# Editing a minibinder against orotate phosphoribosyltransferase

A phenylalanine on a helix near the target's C-terminus lay against two of the starting binder's three helices. It belonged to a broad hydrophobic site, edged with lysines and glutamates, on a Schleiferiaceae protein annotated as orotate phosphoribosyltransferase, possibly one domain of it.

Target sequence: MNLQSKLITVNKPVSEVYNQLTSSLEKYKEIMPTEVTVFKAEGDTFTFGLKGFPEVQLRVKEKVENQKITFESATPILKFTLTCALSEQSPQTSGIQFFFDGEVNMMMRMMLEKPLQNFIDKLAEKAGAL

Starting binder, 91 residues: NEESKESAKESDRRDDIRDLLRLLAMFAILAIIILVFRHAQMPPEGNGRKKRRLKKFVRSLKEEDDDDEDSEFFDEMEEFVEEVFEAMENN

Co-folded model of the target and the binder:
């Protein structure tokens, strides 16, 4: 299953966008809802957990300066990548677009396509607001 | 003046990062749902509790959000959680 977000244009140089997206998020763990029992960022790995559910790990698969950051699942039975693609539209404007690529069967594709599409579009919108 | 500008920029940046963290948390919920379907290993006796926990988490994210468009997104996610657990019960 391959999905892509809307292309979001921001009035920032691509290097600034890249640096913001590669910042550590660990300092913000204090603002997570109490349902979150695990929230940590260690090196290139981010771990998230809700009580009663398996932990989900994402890891940085690839960084290409000012061009893209690819995250992959570090959870063995969950095979997907999420790529944040950056483009320089001018020295002071950038494009942001997210790409999801994952292995799902037809039944799960039919159930997940719309919610996941809405999610990556919202993710692009919020990343562009940084 | 300079100190005031710096403080305002930091506050705006924190709000944006908090919103991004909430969306990352929703992505983790979707990943958990994919795990459940792929393995079909969630015990039936625990599904009611797990459904309630996920719905409560989605609602907590919605309640902290100030944007009406985000409110619709969280409502759709809550309905999706319900649909997933119903599909698991029927199969």
């Amino acid at each position: 299953m391959n999905l892509q977000s809307k292309l979001i244009t921001v009035n920032k140089p691509v290097s600034e966008v890249y640096n913001q997206l590669t910042s550590s998020l660990e300092k913000y763990k204090e603002i997570m809802p109490t349902e979150v029992t695990v929230f940590k960022a260690e090196g290139d790995t981010f771990t998230f957990g809700l009580k009663g559910f398996p932990e989900v790990q994402l890891r940085v698969k690839e960084k290409v300066e000012n061009q893209k950051i690819t995250f992959e699942s570090a959870t063995p039975i969950l095979k997907f990548t999420l790529t944040c693609a950056l483009s320089e539209q001018s020295p002071q404007t950038s494009g942001i677009q997210f790409f999801f690529d994952g292995e799902v069967n037809m039944m799960m594709r039919m159930m997940l396509e719309k919610p996941l599409q809405n999610f990556i579009d919202k993710l692009a919108e919020k990343a562009g607001a940084l | 003046n300079e100190e005031s500008k710096e403080s305002a920029k930091e506050s705006d940046r924190r709000d944006d990062i908090r919103d991004l963290l909430r969306l990352l948390a929703m992505f983790a919920i979707l990943a958990i749902i994919i795990l459940v379907f792929r393995h079909a290993q969630m015990p039936p006796e625990g599904n009611g509790r797990k459904k309630r926990r996920l719905k409560k988490f989605v609602r907590s994210l919605k309640e902290e959000d100030d944007d009406d468009e985000d409110s619709e997104f969280f409502d759709e996610m809550e309905e999706f959680v319900e649909e997933v657990f119903e599909a698991m019960e029927n199969n």

All structures and outcomes here were predicted by computer, and real binding may differ. Each variant was made from the parent sequence, meaning the best design up to that point.

Variant 1. F37W/L54R changed binder F37, which rested on target M107, M108 and M111, and binder L54, which touched target F53. Predicted binding was weaker, and the binder could not be placed reliably. Tryptophan may have crowded the methionines, or arginine may have suited F53 less than leucine did.

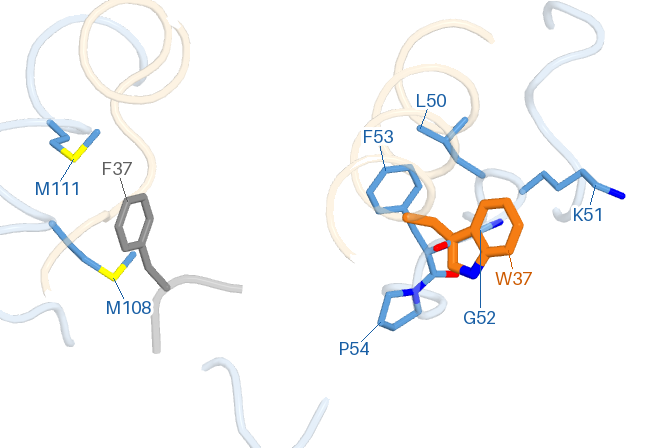
F37W overlaid on the parent pose near target M108 and M111, with the old side chain gray, the new one orange and target residues blue. The close-ups each come from a single predicted structure, whose polar contacts are dashed; the description keeps to bonds found in a majority of the models.

Variant 2. D16Y/L35M replaced an aspartate that grazed target A129 and L130 and a leucine set among target P54, T75, I77 and L78. The pair was predicted to be neutral and was not kept. The tyrosine leaned on L130, while the methionine retained only P54 and L78, so a gain may have offset a loss.

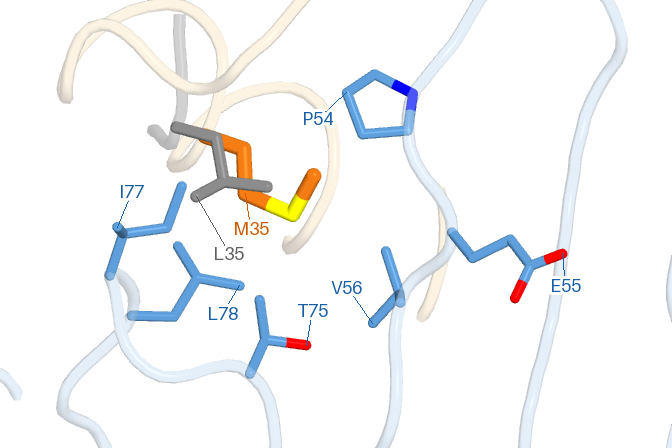
L35M beside target P54, T75, I77 and L78.

Variant 3. R38M removed an arginine that hydrogen-bonded to the backbone of target E103. Predicted binding was about the same, and the parent sequence stood. The binder adopted a different pose, with the methionine against target M111, so this was not a clean test of the hydrogen bond's value.

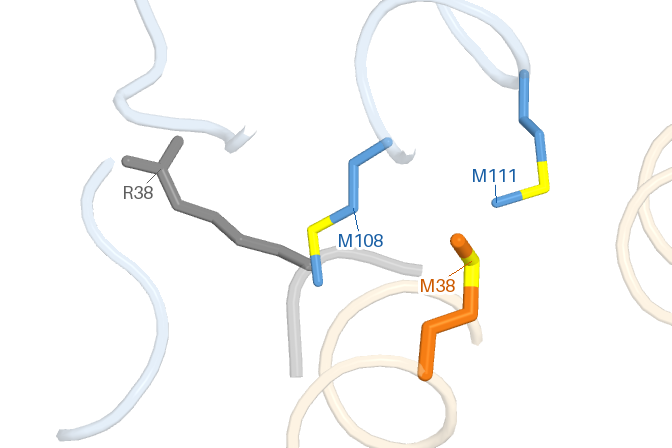
R38M near target M108 and M111, with the old binder overlaid on the new pose.

Variant 4. M26S put a small polar residue in place of a methionine lying against target F119, the phenylalanine shared by binder helices 1 and 3. This was a far better predicted binder and became the parent sequence. Serine hardly reached F119, but binder L23 now met the ring as binder L30 left it, and binder I17 gained target L130. Removing bulk may have let helix 1 settle more comfortably along the site.

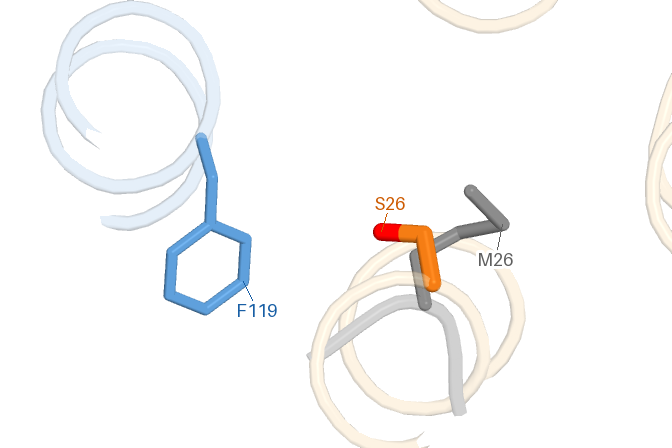
M26S beside target F119.

Variant 5. D16K/I17K placed lysines at binder D16, now against target L130, and binder I17, which nestled among target L25, Y28 and L130. The pair was computed to be highly unfavorable, and no dependable pose emerged. A charge in the isoleucine's hydrophobic niche was a plausible cause, though this variant could not separate the edits.

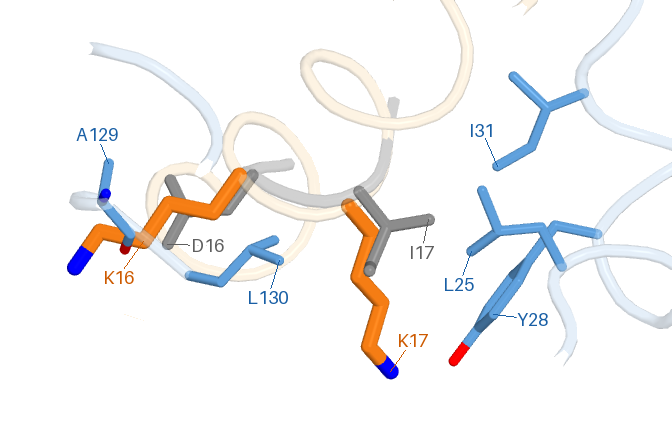
D16K/I17K overlaid on the parent pose near target L25, Y28, A129 and L130.

Variant 6. I17K/D70N combined the same isoleucine replacement with removal of the charge on binder D70, which formed salt bridges with target K122 and K126. Predicted binding was much weaker, again without a reliable pose. Suspicion fell on the shared I17K, although losing the salt bridges could also have mattered.

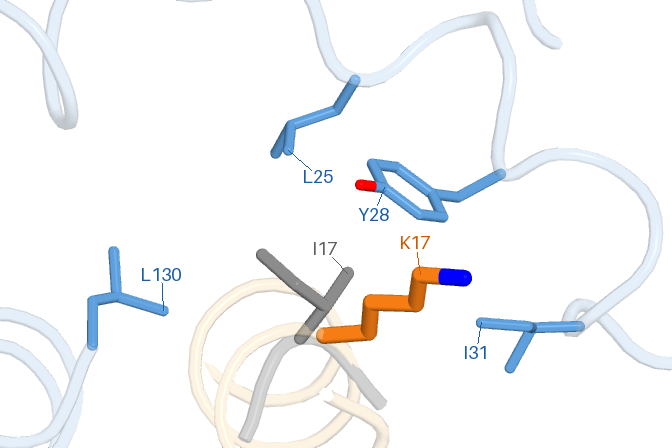
I17K overlaid on the parent pose near target L25, Y28, I31 and L130.

Variant 7. D16K/L23I altered the aspartate next to target L130 and a leucine touching target F119, K122, L123 and K126. The edits were predicted to be beneficial, and both were carried forward. The lysine lay along target A129 and L130, and the isoleucine gave up only K126. Binder L20, L24 and L30 picked up target K126, L123 and P115, respectively. This suggested a better seated helix, though neither edit could be credited alone.

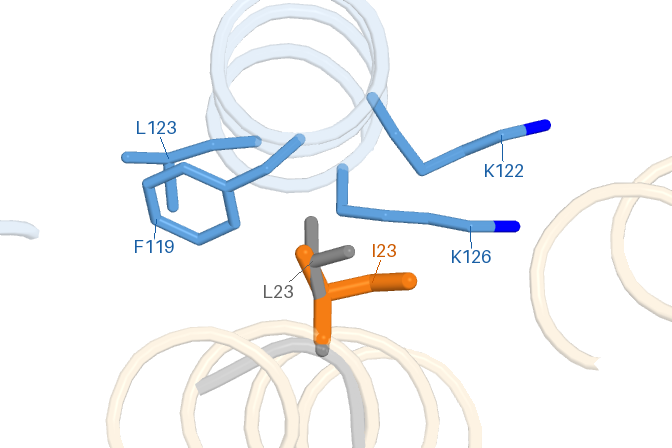
L23I among target F119, K122, L123 and K126.

Variant 8. S60K/V84F enlarged a helix 2 serine that touched target P33 and a helix 3 valine that touched target M111. Predicted binding was stronger, making this the new parent sequence. The lysine kept P33 and formed a salt bridge with target E35, while the phenylalanine spanned target M108 and M111. Charge pairing at the rim, the good fit of aromatic rings against methionine, or both could have helped.

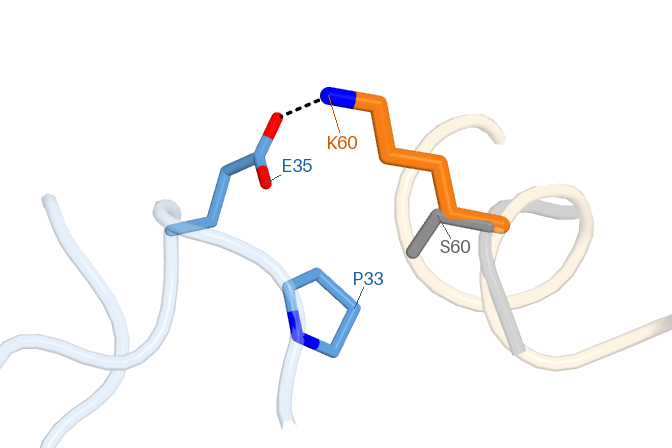
S60K beside target P33 and E35.

Variant 9. F27I/F37L made two binder aromatics aliphatic: F27, surrounded by target F80, F100, L116 and F119, and F37, against target N105, M107 and M108. The result was a far poorer predicted binder. The isoleucine reached only target L82, and the leucine shifted to target M108, M111 and L112. An underfilled aromatic pocket probably accounted for part of the loss.

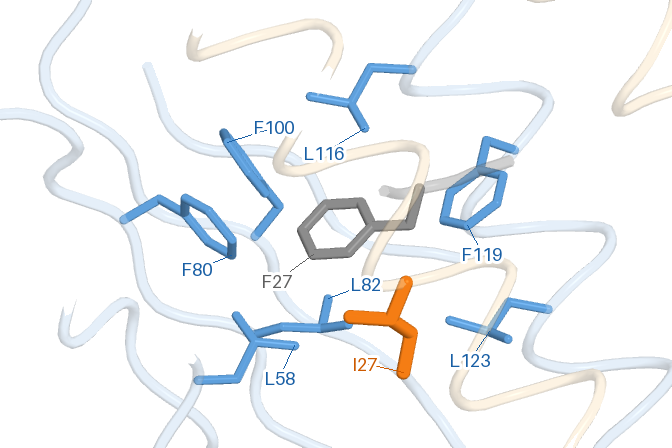
F27I among target F80, L82, F100, L116 and F119.

Variant 10. L20V/L61A shortened binder L20, which lay on target K126 and L130, and binder L61, which covered target P33. This was predicted to be strongly deleterious. Valine kept the same partners, but alanine made no consistent contact, and binder L21 and F57 lost target F39 and F48, respectively. One or both leucines may have braced the surrounding interface.

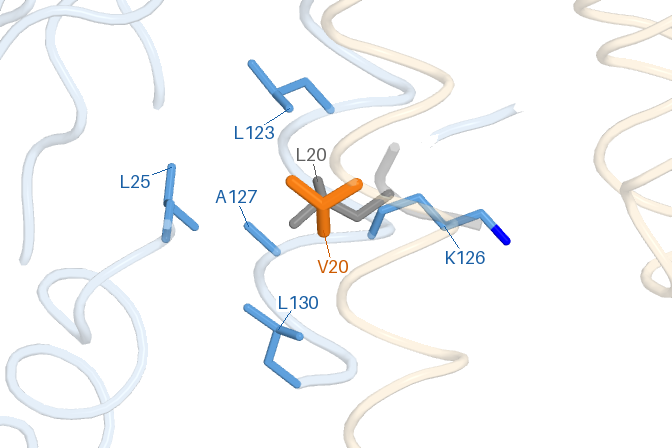
L20V near target L123, K126 and L130.

Variant 11. I34L/L35I swapped isomers at binder I34, touching target L78 and L112, and binder L35, touching target P54, T75, I77 and L78. Predicted binding was essentially unchanged, so the parent sequence stayed. The new leucine added target M108, while the new isoleucine let go of T75 and I77. This stretch seemed tolerant of modest changes in hydrophobic shape.

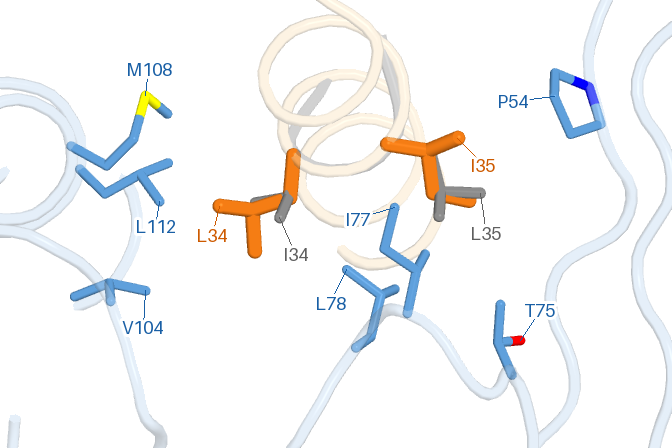
I34L/L35I near target P54, T75, I77, L78, M108 and L112.

Variant 12. I17L/L21W changed the isoleucine among target L25, Y28 and L130 and a leucine contacting target L25, Y28, I31, M32 and F39. The combination was computed to be unfavorable. The new leucine touched target S24, I31 and L130, and the tryptophan reached target F46, but neither held Y28. Binder F57 and K60 also lost target P33, perhaps because the bulky indole displaced its neighbors.

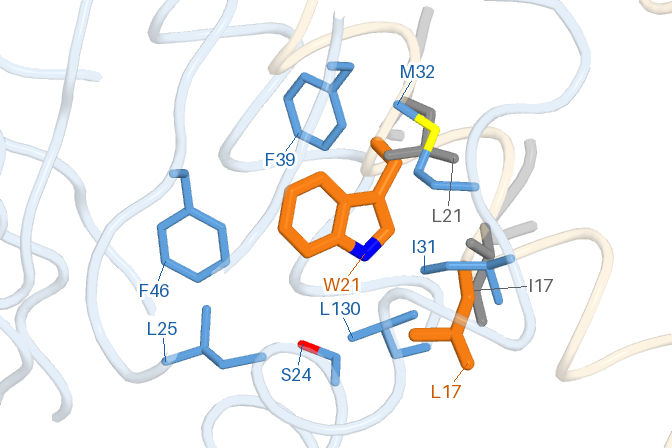
I17L/L21W near target S24, L25, I31, F39, F46 and L130.

Variant 13. F27R/A87Y replaced the phenylalanine in the pocket of target F80, F100, L116 and F119, along with an alanine against target M111. Predicted binding was far weaker, and the binder's placement was uncertain. Burying arginine among hydrophobic side chains was the likelier problem, although the tyrosine might also have been too large.

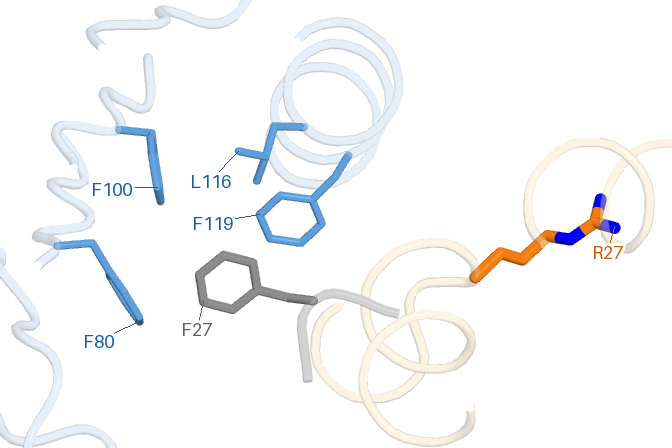
F27R overlaid on the parent pose among target F80, F100, L116 and F119.

Variant 14. F27I alone changed the ring that contacted target F80, F100, L116 and F119. It was predicted to be deleterious. Isoleucine retained F80 and F119 but missed F100 and L116, suggesting that the pocket needed a larger, flatter occupant. The drop was milder than in variant 9, implying that F37L had added to the cost there.

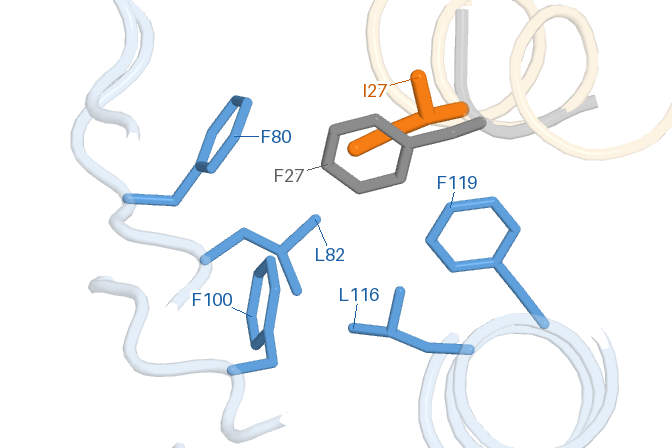
F27I beside target F80, L82, F100, L116 and F119.

Variant 15. I23G/K56H removed the side chain lying on target F119, K122 and L123 and replaced a lysine that only brushed target E35. The variant was a much poorer predicted binder. Glycine scarcely met F119, and although histidine hydrogen-bonded to E35, binder K60 lost its salt bridge there. Lost packing, glycine's tendency to destabilize helices and the broken charge pair could all have contributed.

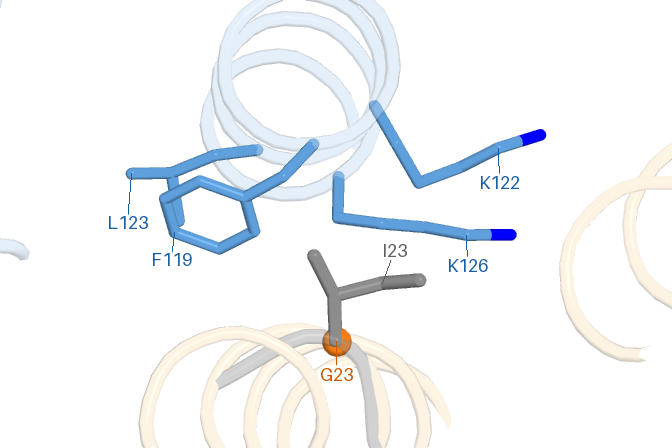
I23G near target F119, K122, L123 and K126.

Variant 16. I17K by itself replaced the isoleucine tucked against target L25, Y28 and L130. It was computed to be highly unfavorable, with no trustworthy pose. This edit was therefore enough to account for the losses in variants 5 and 6, probably because lysine's charge had no partner in that hydrophobic niche.

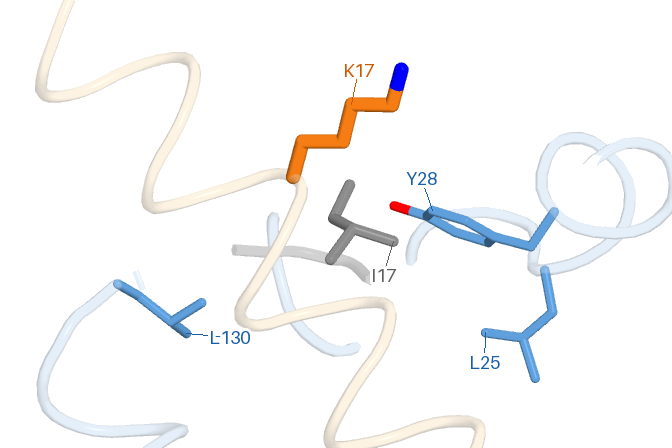
I17K overlaid on the parent pose beside target L25, Y28 and L130.

The best design overall was variant 8, which carried D16K/L23I/M26S/S60K/V84F relative to the start. Its predicted binding was far stronger than the starting binder's, and its interface was modelled with confidence.

Final sequence: NEESKESAKESDRRDKIRDLLRILASFAILAIIILVFRHAQMPPEGNGRKKRRLKKFVRKLKEEDDDDEDSEFFDEMEEFVEEFFEAMENN

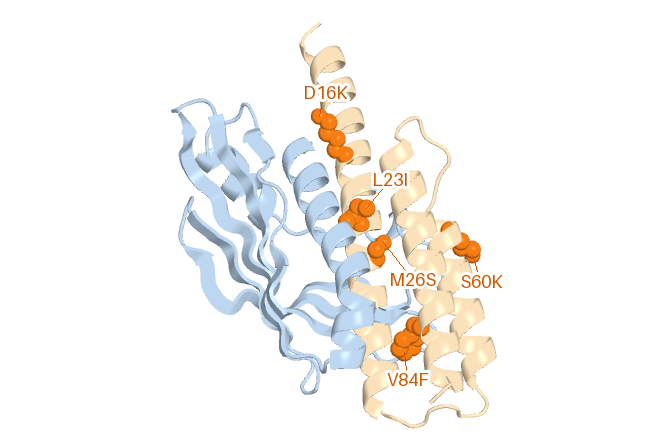
The final complex, with the target pale blue, the binder pale orange and side chains that differ from the start as orange spheres.

For this target, the predictions favored a hydrophobic face along binder helix 1. Isoleucine at 17 suited the niche of target L25, Y28 and L130, and phenylalanine at 27 filled the pocket of target F80, F100, L116 and F119. Beside F119, a small serine at binder 26 did far better than methionine. Paired edits gave less direct support to binder leucines at 20, 21 and 61, isoleucine at 23, and phenylalanines at 37 and 84 against the target's methionines. Binder positions 34 and 35 accepted similar hydrophobic residues.

The favored design kept its charges at the rim, with binder K16 by the target's C-terminus, K60 opposite target E35, and D70 opposite target K122 and K126. The predictions argued against charge at binder 17 and probably 27, against a smaller side chain at 27, and, less certainly, against extra bulk at 21 or 37 and trimming at 20, 23, 37 or 61.